Engineer: The target is a DUF6455 domain-containing protein from Halomonadaceae, or possibly one domain of it, and the design is an 83-residue minibinder.

Target sequence: MERLSDYIQGERVVRELRCHAPEALEEMAGDLQQPLSPPLERALARSLDDRRVADFRSSEVLMPAMMTTFAVSRASIEGDELAKLEASCNRCESVGRCWQAMRSHADAETCRDFCPNAEAFIRHRGEVEPRGE

Starting binder: MTIKEEFKELERLLDKLLKLSDKDGDKKVKKLKKLIKKLKKKIVKYFKKGGDDDDDGEIFKFLLDIFIYFMRKLFKKIRKKKK

Here is the predicted structure of the unmutated complex.
């Protein structure tokens, strides 16, 4: 259970890091596996939504995890389409939500609610199934 | 154990980690050591403020969480190189 004071202090700490140790935020945002306390995770997700984490690229950090969520390999997508998906991912306005979802291993149905590339990934998932063609 | 005592234990652990990684030329290990030392300075600064315990005590917990977070990263990198 999160208290209001935890929310306030989480935001305060992330603000301090942004001003004095921005490389800490970069390292934390780029690691989808190592646990964070919920107030810190929420505050970092908000900084990602606000585009206040330097050198973060959604297509490099989040899109590989999202493709895994939809069981799509990078090799199954042609280079021109892959570039368009990366650009769409880097324009996405749901960065913090995506980041939290990838860290919590949200399923494909959940990710369809916010991921702009979900329908494209679903198309490519079906293309890898074995058939007598 | 008080938050100040916990920080002192973490400082002792940090000294051990720094010694274990002393001969490591890995660029990522060097970055982590620099970052951890920067976080230590920030935490010490908050101790020196001696500020209102209600607010400053809460922020210490989150600063310690982040300090521990990066110490665990350093430990993992040192452990992998033992192989």
């Amino acid at each position: 259970m999160e208290r209001l004071s935890d929310y306030i202090q989480g935001e305060r700490v992330v603000r301090e890091l942004r001003c004095h140790a921005p490389e800490a935020l970069e390292e934390m945002a780029g690691d989808l596996q190592q646990p964070l306390s919920p107030p810190l995770e929420r505050a970092l997700a908000r900084s990602l939504d606000d585009r206040r984490v330097a050198d973060f690229r959604s297509s490099e950090v989040l899109m590989p995890a999202m493709m895994t969520t939809f069981a799509v390999s990078r090799a199954s997508i042609e280079g021109d389409e892959l570039a368009k998906l990366e650009a769409s991912c880097n324009r996405c306005e749901s960065v913090g939500r995506c980041w939290q979802a990838m860290r919590s291993h949200a399923d494909a149905e959940t990710c369809r609610d916010f991921c702009p590339n979900a329908e494209a990934f679903i198309r490519h998932r079906g293309e890898v199934e074995p058939r007598g063609e | 154990m008080t938050i100040k005592e916990e920080f002192k234990e973490l400082e002792r652990l940090l000294d051990k980690l720094l010694k274990l990684s002393d001969k490591d030329g890995d660029k990522k290990v060097k970055k982590l050591k620099k970052l951890i030392k920067k976080l230590k300075k920030k935490i010490v600064k908050y101790f020196k403020k001696g500020g209102d315990d209600d607010d400053d005590g809460e922020i210490f917990k989150f600063l310690l969480d982040i300090f521990i977070y990066f110490m665990r990263k350093l430990f993992k990198k040192i452990r992998k190189k033992k192989k």

What is the site like?

Analyst: It is mostly helical. The binder's helix 3 lies across a nonpolar patch that includes target Val13, Met28 and Leu40, while lysines on helix 2 meet an acidic edge around target Glu16 and Glu23. All structures and binding changes here are computed predictions, with nothing measured.

Engineer: What happens with Y69F/F70Y?

Analyst: The calculation strongly disfavors it. On helix 3 of the incumbent, the best design so far, Tyr69 rests against target Met28, Gln34 and Leu36 and makes a backbone hydrogen bond to Gln34. Phe70 covers target Ala24, Glu27 and Met28. The mutant has no reliable pose. It effectively moves a hydroxyl from one ring to the next, and either the removal or the addition could be responsible.

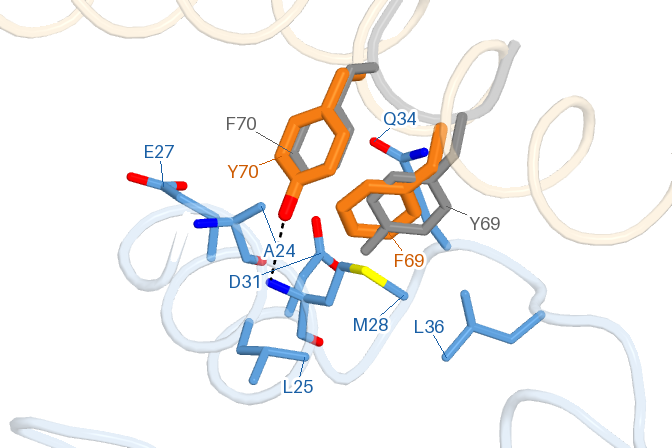
Y69F/F70Y, with old side chains gray, new ones orange, and target residues including Ala24, Met28 and Gln34 blue. In every panel, a dashed line is a polar contact in that particular model; only those that persist from model to model count as bonds in the text.

Engineer: How about L35Y/K42R/F62Y/K73A?

Analyst: This mutant is heavily disfavored. In the incumbent, Leu35 on helix 2 touches target Glu23 and Ala24, while Lys42 and Lys73 form salt bridges with target Glu16 and Asp31, respectively. Phe62 on helix 3 sits among target Asp6, Gln9, Val13, Pro39 and Leu40. With all four changed, the binder cannot be placed confidently, and no single change can be blamed.

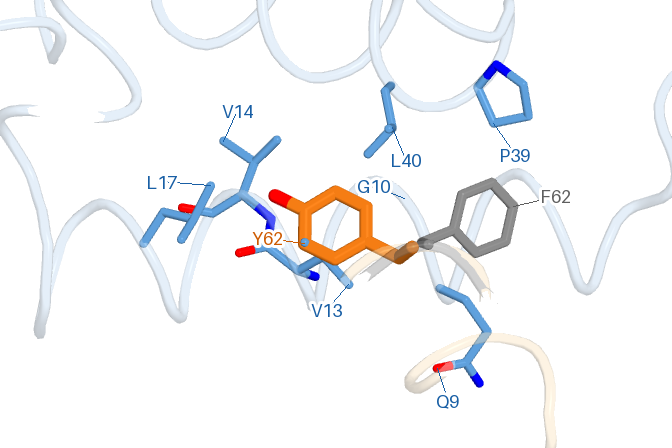
F62Y laid onto the earlier design's pose, near target Gln9, Val13, Pro39 and Leu40.

Engineer: And F70N alone?

Analyst: It is disfavored by a wide margin. Phe70 offers a broad nonpolar face to target Ala24, Met28 and the side chain of Glu27. Asparagine is smaller and polar, so it probably cannot cover that surface, which would explain why no dependable pose emerges.

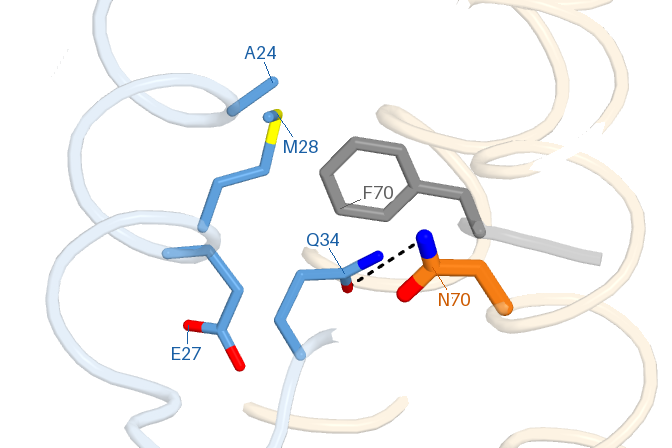
F70N beside target Ala24, Glu27, Met28 and Gln34.

Engineer: What does E58T/F62K do?

Analyst: The calculation sharply disfavors the pair. The incumbent's Glu58 leans on target Gln9, one helical turn from Phe62, but the mutant's placement is uncertain. Putting a charged lysine against target Val13 and Leu40 is a plausible cost, though the threonine could contribute.

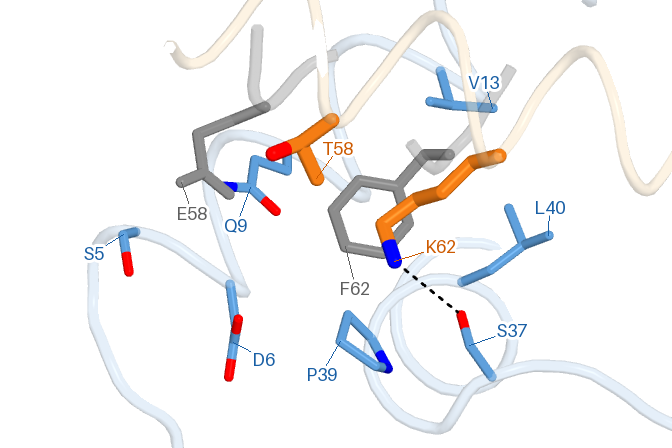
E58T/F62K with target Asp6, Gln9, Val13 and Leu40.

Engineer: Where does F62L/K73I come out?

Analyst: It is strongly disfavored. Leucine keeps position 62 nonpolar but removes the ring, and isoleucine at 73 removes the charge that pairs with target Asp31. There is no trustworthy pose, and this mutant alone cannot separate the two effects.

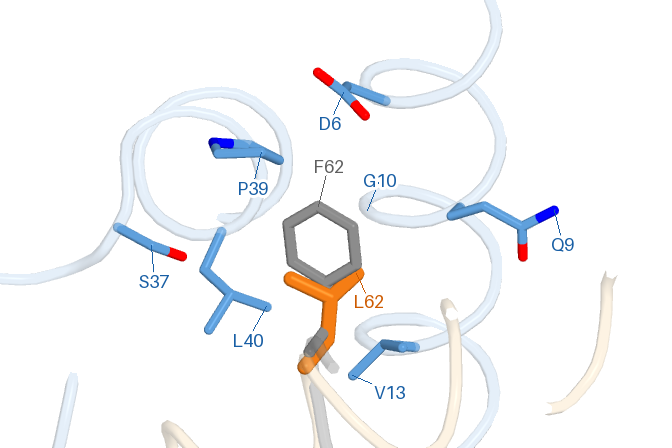
F62L near target Gln9, Val13, Pro39 and Leu40.

Engineer: What about F62L by itself?

Analyst: The calculation is indifferent, so the incumbent stays. Leu62 gives up target Asp6 but still reaches Gln9, Val13, Pro39 and Leu40, while binder Ile59 trades target Val13 for Gln9. The ring appears dispensable. That points to K73I as the damaging change in the previous mutant, at least alongside Leu62.

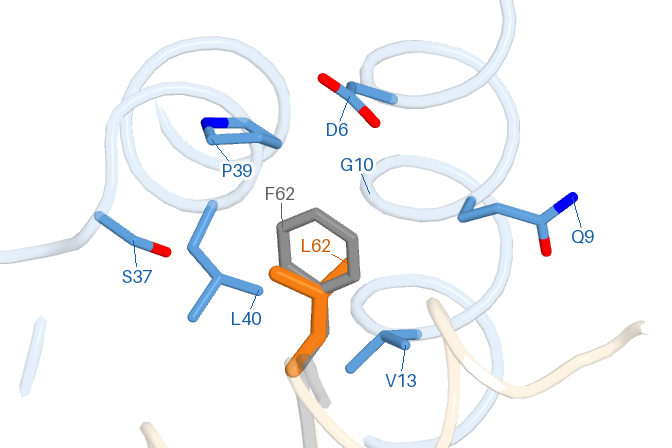
F62L among target Asp6, Gln9, Val13 and Leu40.

Engineer: How does K37R/I59A/F62L/K82R fare?

Analyst: It comes out about level and is not kept. Binder positions 37 and 82 have no lasting target contact before or after. Shortening Ile59 on helix 3 to alanine retains target Arg12 and loses Val13, which Leu62 still covers. A large side chain at 59 seems optional here.

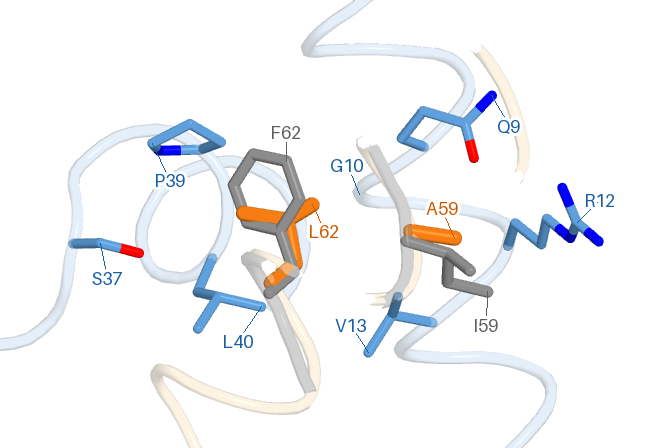
I59A/F62L with target Gln9, Arg12, Val13 and Leu40.

Engineer: What is the result for L35I?

Analyst: It is favored by the calculation and becomes the incumbent. Ile35 touches the same target residues as leucine, Glu23 and Ala24. The visible gain is further along the binder, where Lys28 now lies against target Glu27 and forms a salt bridge. Branching closer to the backbone may subtly adjust how helix 2 sits on the acidic edge.

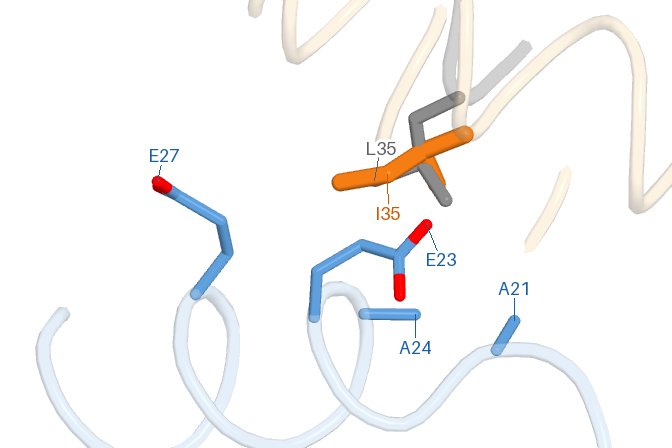
L35I beside target Ala21, Glu23, Ala24 and Glu27.

Engineer: From there, what does K31Q/I35V do?

Analyst: It is neither favored nor disfavored, so Lys31 and Ile35 stay. Lys31 on helix 2 pairs with target Glu26 and Glu27, whereas glutamine finds no steady partner. Val35 keeps target Glu23 but misses Ala24. Meanwhile, binder Lys73 gains a salt bridge to target Glu27 and Phe62 reaches target Gly10, which may offset the losses.

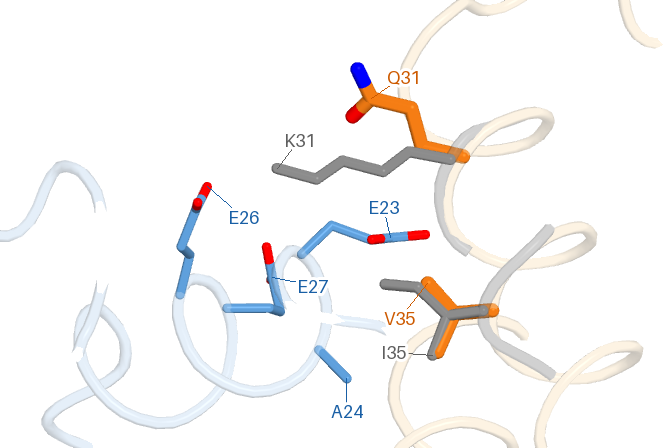
K31Q/I35V facing target Glu23, Ala24, Glu26 and Glu27.

Engineer: And K31H/K73H?

Analyst: That mutant is heavily disfavored. His31 touches target Glu23 and hydrogen bonds to Glu27, and His73 hydrogen bonds to target Asp31 and Gln34, but the lysines' salt bridges are gone. Binder Ile66 also loses target Leu17. Mostly neutral histidines probably suit this acidic surface less well. Since the previous mutant tolerates losing the charge at 31, suspicion falls on 73 or the combined loss.

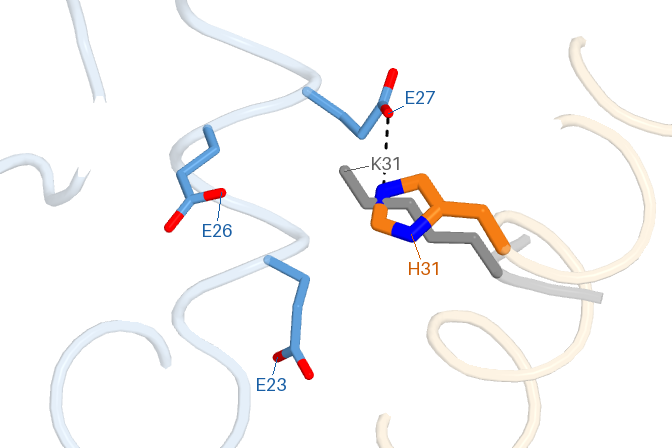
K31H near target Glu23, Glu26 and Glu27.

Engineer: What comes of L63Q/Y69R/F70I/K73Q?

Analyst: The calculation disfavors it by a large margin. All four changes lie on helix 3. Leu63, which touches target Val13, turns polar, both rings on target Met28 disappear, and target Asp31 loses its charged partner. No convincing pose remains, and the individual costs cannot be separated.

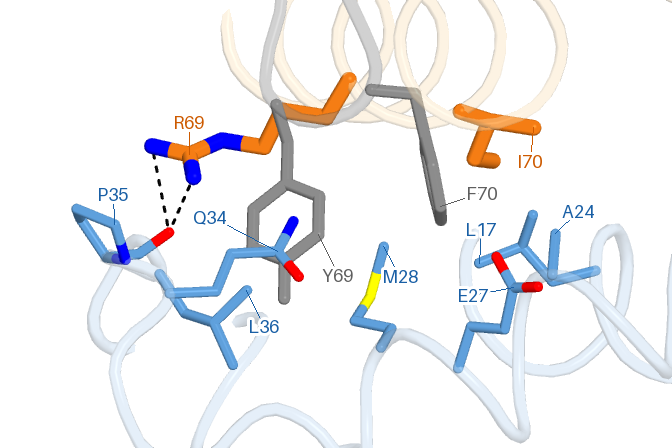
Y69R/F70I with target Ala24, Met28, Gln34 and Leu36.

Engineer: How about I35F/F62Y?

Analyst: It is sharply disfavored, with no settled pose. Phenylalanine adds bulk where Ile35 meets target Glu23 and Ala24, and tyrosine adds a hydroxyl near target Val13 and Leu40. Both mutants carrying Tyr62 fare badly, hinting that the hydroxyl fits poorly, but neither isolates it.

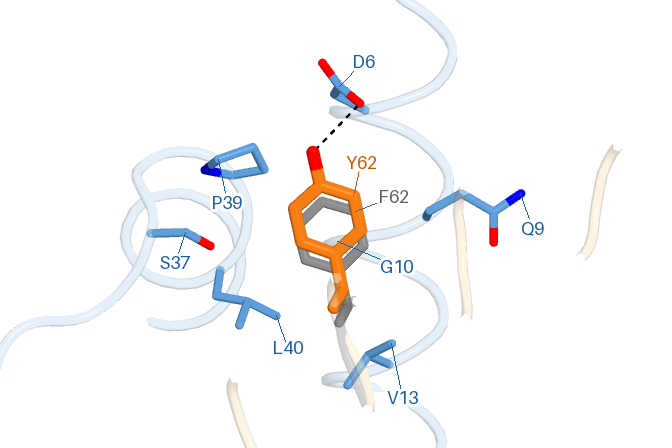
F62Y among target Asp6, Gln9, Val13 and Leu40.

Engineer: What does L39R give?

Analyst: The calculation strongly disfavors it. Leu39 on helix 2 only grazes target Leu17, so that contact hardly explains why the mutant cannot be placed reliably. Arginine may bring a long, charged side chain into a nonpolar space or disturb the binder's own helix packing.

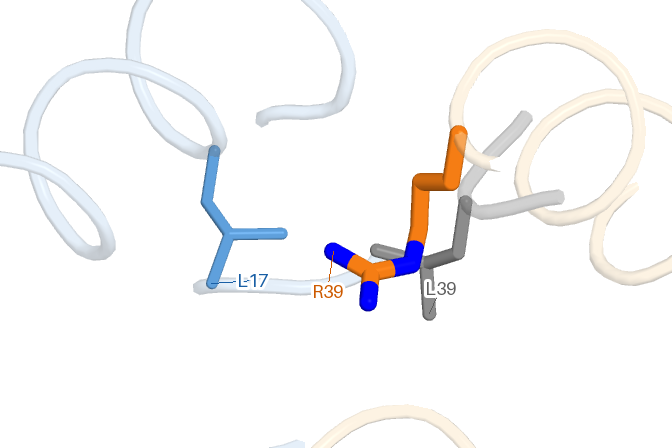
L39R next to target Leu17.

Engineer: And D56L/K83Q?

Analyst: This pair is favored, and both changes enter the incumbent. Asp56 on helix 3 pairs with target Arg12 in the starting design but by now only brushes it. Leu56 has no steady target contact, nor does either residue at the binder's terminal position 83. Elsewhere, Tyr46 regains a hydrogen bond to target Glu16 and Phe62 adds target Gly10, while Lys28 and Lys73 lose some packing. The benefit looks indirect and cannot be assigned to either change.

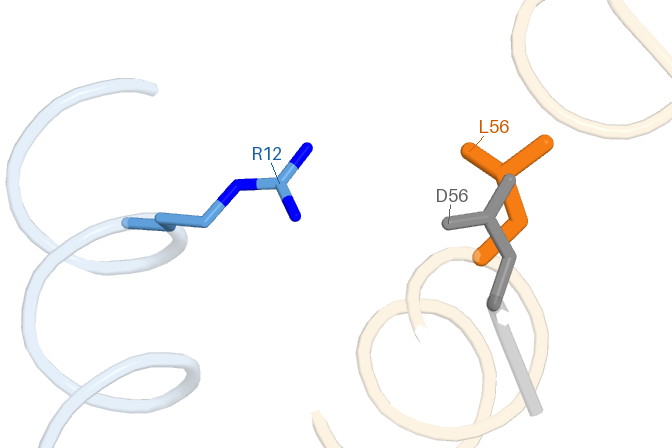
D56L next to target Arg12.

Engineer: What happens with I66W?

Analyst: It is heavily disfavored by the calculation. Ile66 sits midway along helix 3's contact face, against target Met28 and Leu40. Tryptophan is also hydrophobic but much larger, and the lack of a reliable pose suggests there is too little room for it.

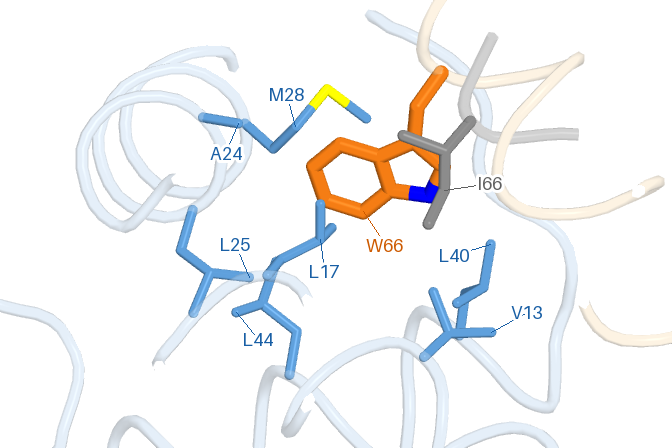
I66W surrounded by target Val13, Leu17, Met28 and Leu40.

Engineer: How does K42I/I59A/F62L/Y69K compare?

Analyst: It roughly ties, leaving the incumbent in place. Ile42 keeps lysine's packing against target Glu16 and His20, while binder Lys45 takes over the salt bridge to Glu16. Ala59 trades its packing for a backbone hydrogen bond to target Gln9, and Leu62 reaches only target Gln9 and Val13. Lys69 leaves target Met28 and Leu36 but touches Gln34 and hydrogen bonds to the backbone of Pro35. New polar contacts may balance the lost packing.

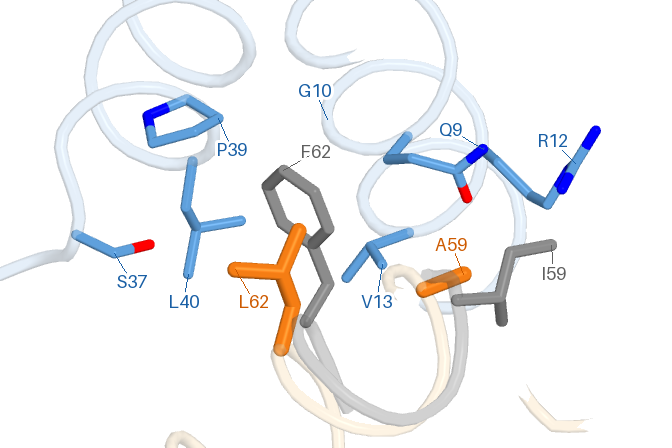
I59A/F62L near target Gln9, Arg12, Val13 and Pro39.

Engineer: What about K42I/G50M/E58I/F62L?

Analyst: The calculation favors it, and all four changes carry forward. Ile42 again lies on target Glu16 and His20, with Lys45 supplying the salt bridge. Met50, in a loop, has no steady target contact. Leu62 covers target Gln9, Val13 and Leu40, and Ile58 adds target Asp6 to its contact with Gln9. Binder Leu63 gains target Val13, though Tyr69 loses target Leu36 and its backbone hydrogen bond. Removing Glu58's negative charge near target Asp6 may relieve repulsion, but no mutant isolates that change.

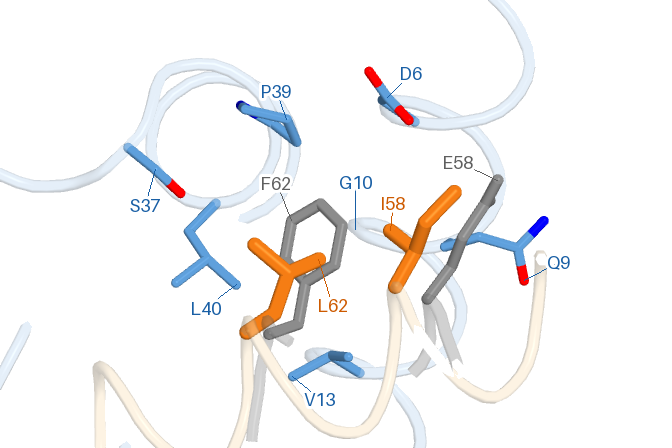
E58I/F62L with target Asp6, Gln9, Val13 and Leu40.

Engineer: And I35M?

Analyst: The calculation has no real preference, so Ile35 stays. Methionine keeps target Glu23 and Ala24 and extends to Glu27. However, binder Lys31 loses its salt bridge to target Glu26, and Lys73 its bridge to target Asp31, so gains and losses may cancel.

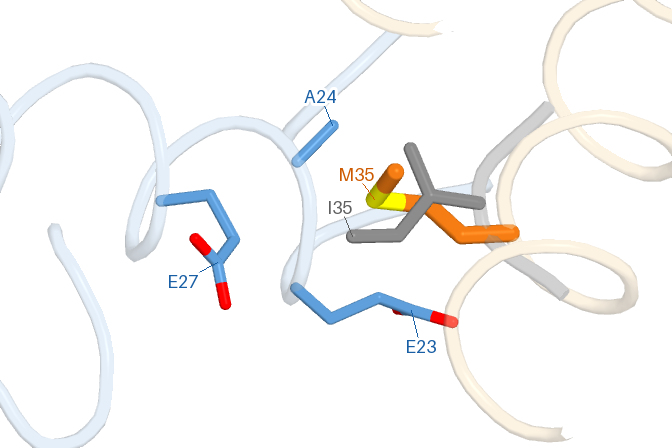
I35M beside target Glu23, Ala24 and Glu27.

Engineer: Which design is best overall?

Analyst: The incumbent, carrying L35I/K42I/G50M/D56L/E58I/F62L/K83Q. It is strongly favored over the start, and its interface is predicted with confidence.

Final binder: MTIKEEFKELERLLDKLLKLSDKDGDKKVKKLKKIIKKLKKIIVKYFKKMGDDDDLGIIFKLLLDIFIYFMRKLFKKIRKKKQ

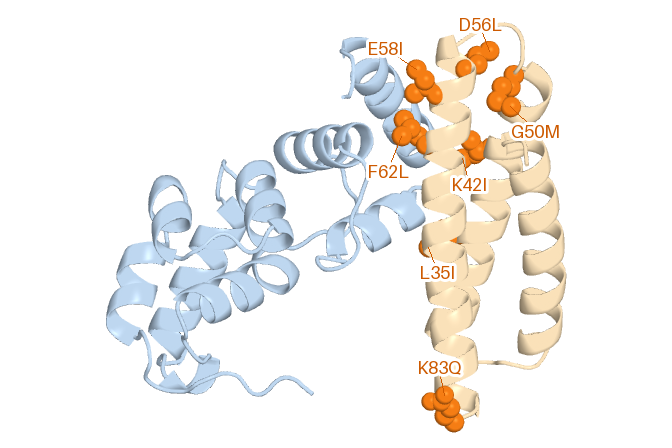
The whole final complex, with the target pale blue, the binder pale orange, and side chains that differ from the start as orange spheres.

Engineer: So what does this target want from a binder?

Analyst: The predictions favor a nonpolar stripe on helix 3. Ile58, Ile59, Leu62 and Leu63 cover the region around target Gln9 and Val13, Ile66 meets target Met28 and Leu40, and Phe70 covers target Ala24 and Met28. Position 62 accepts leucine or phenylalanine, 66 appears to need moderate size, and 70 a broad nonpolar face. Positions 59 and 69 are more forgiving, at least in combination with other changes.

Along the acidic edge, they favor isoleucines at 35 and 42 amid positive charge: Lys31 for target Glu26 and Glu27, Lys34 and Lys38 for target Glu23, and Lys45 for target Glu16. Lys73, near target Asp31, is worth keeping, since every mutant replacing it is strongly disfavored, although each has other changes and that salt bridge alone does not seem essential.

The clearest things to avoid are arginine at 39, tryptophan at 66 and asparagine at 70, each of which sharply weakens predicted binding by itself. Lysine or tyrosine at 62 and aromatic rings at 35 are also suspect, though only from combined changes.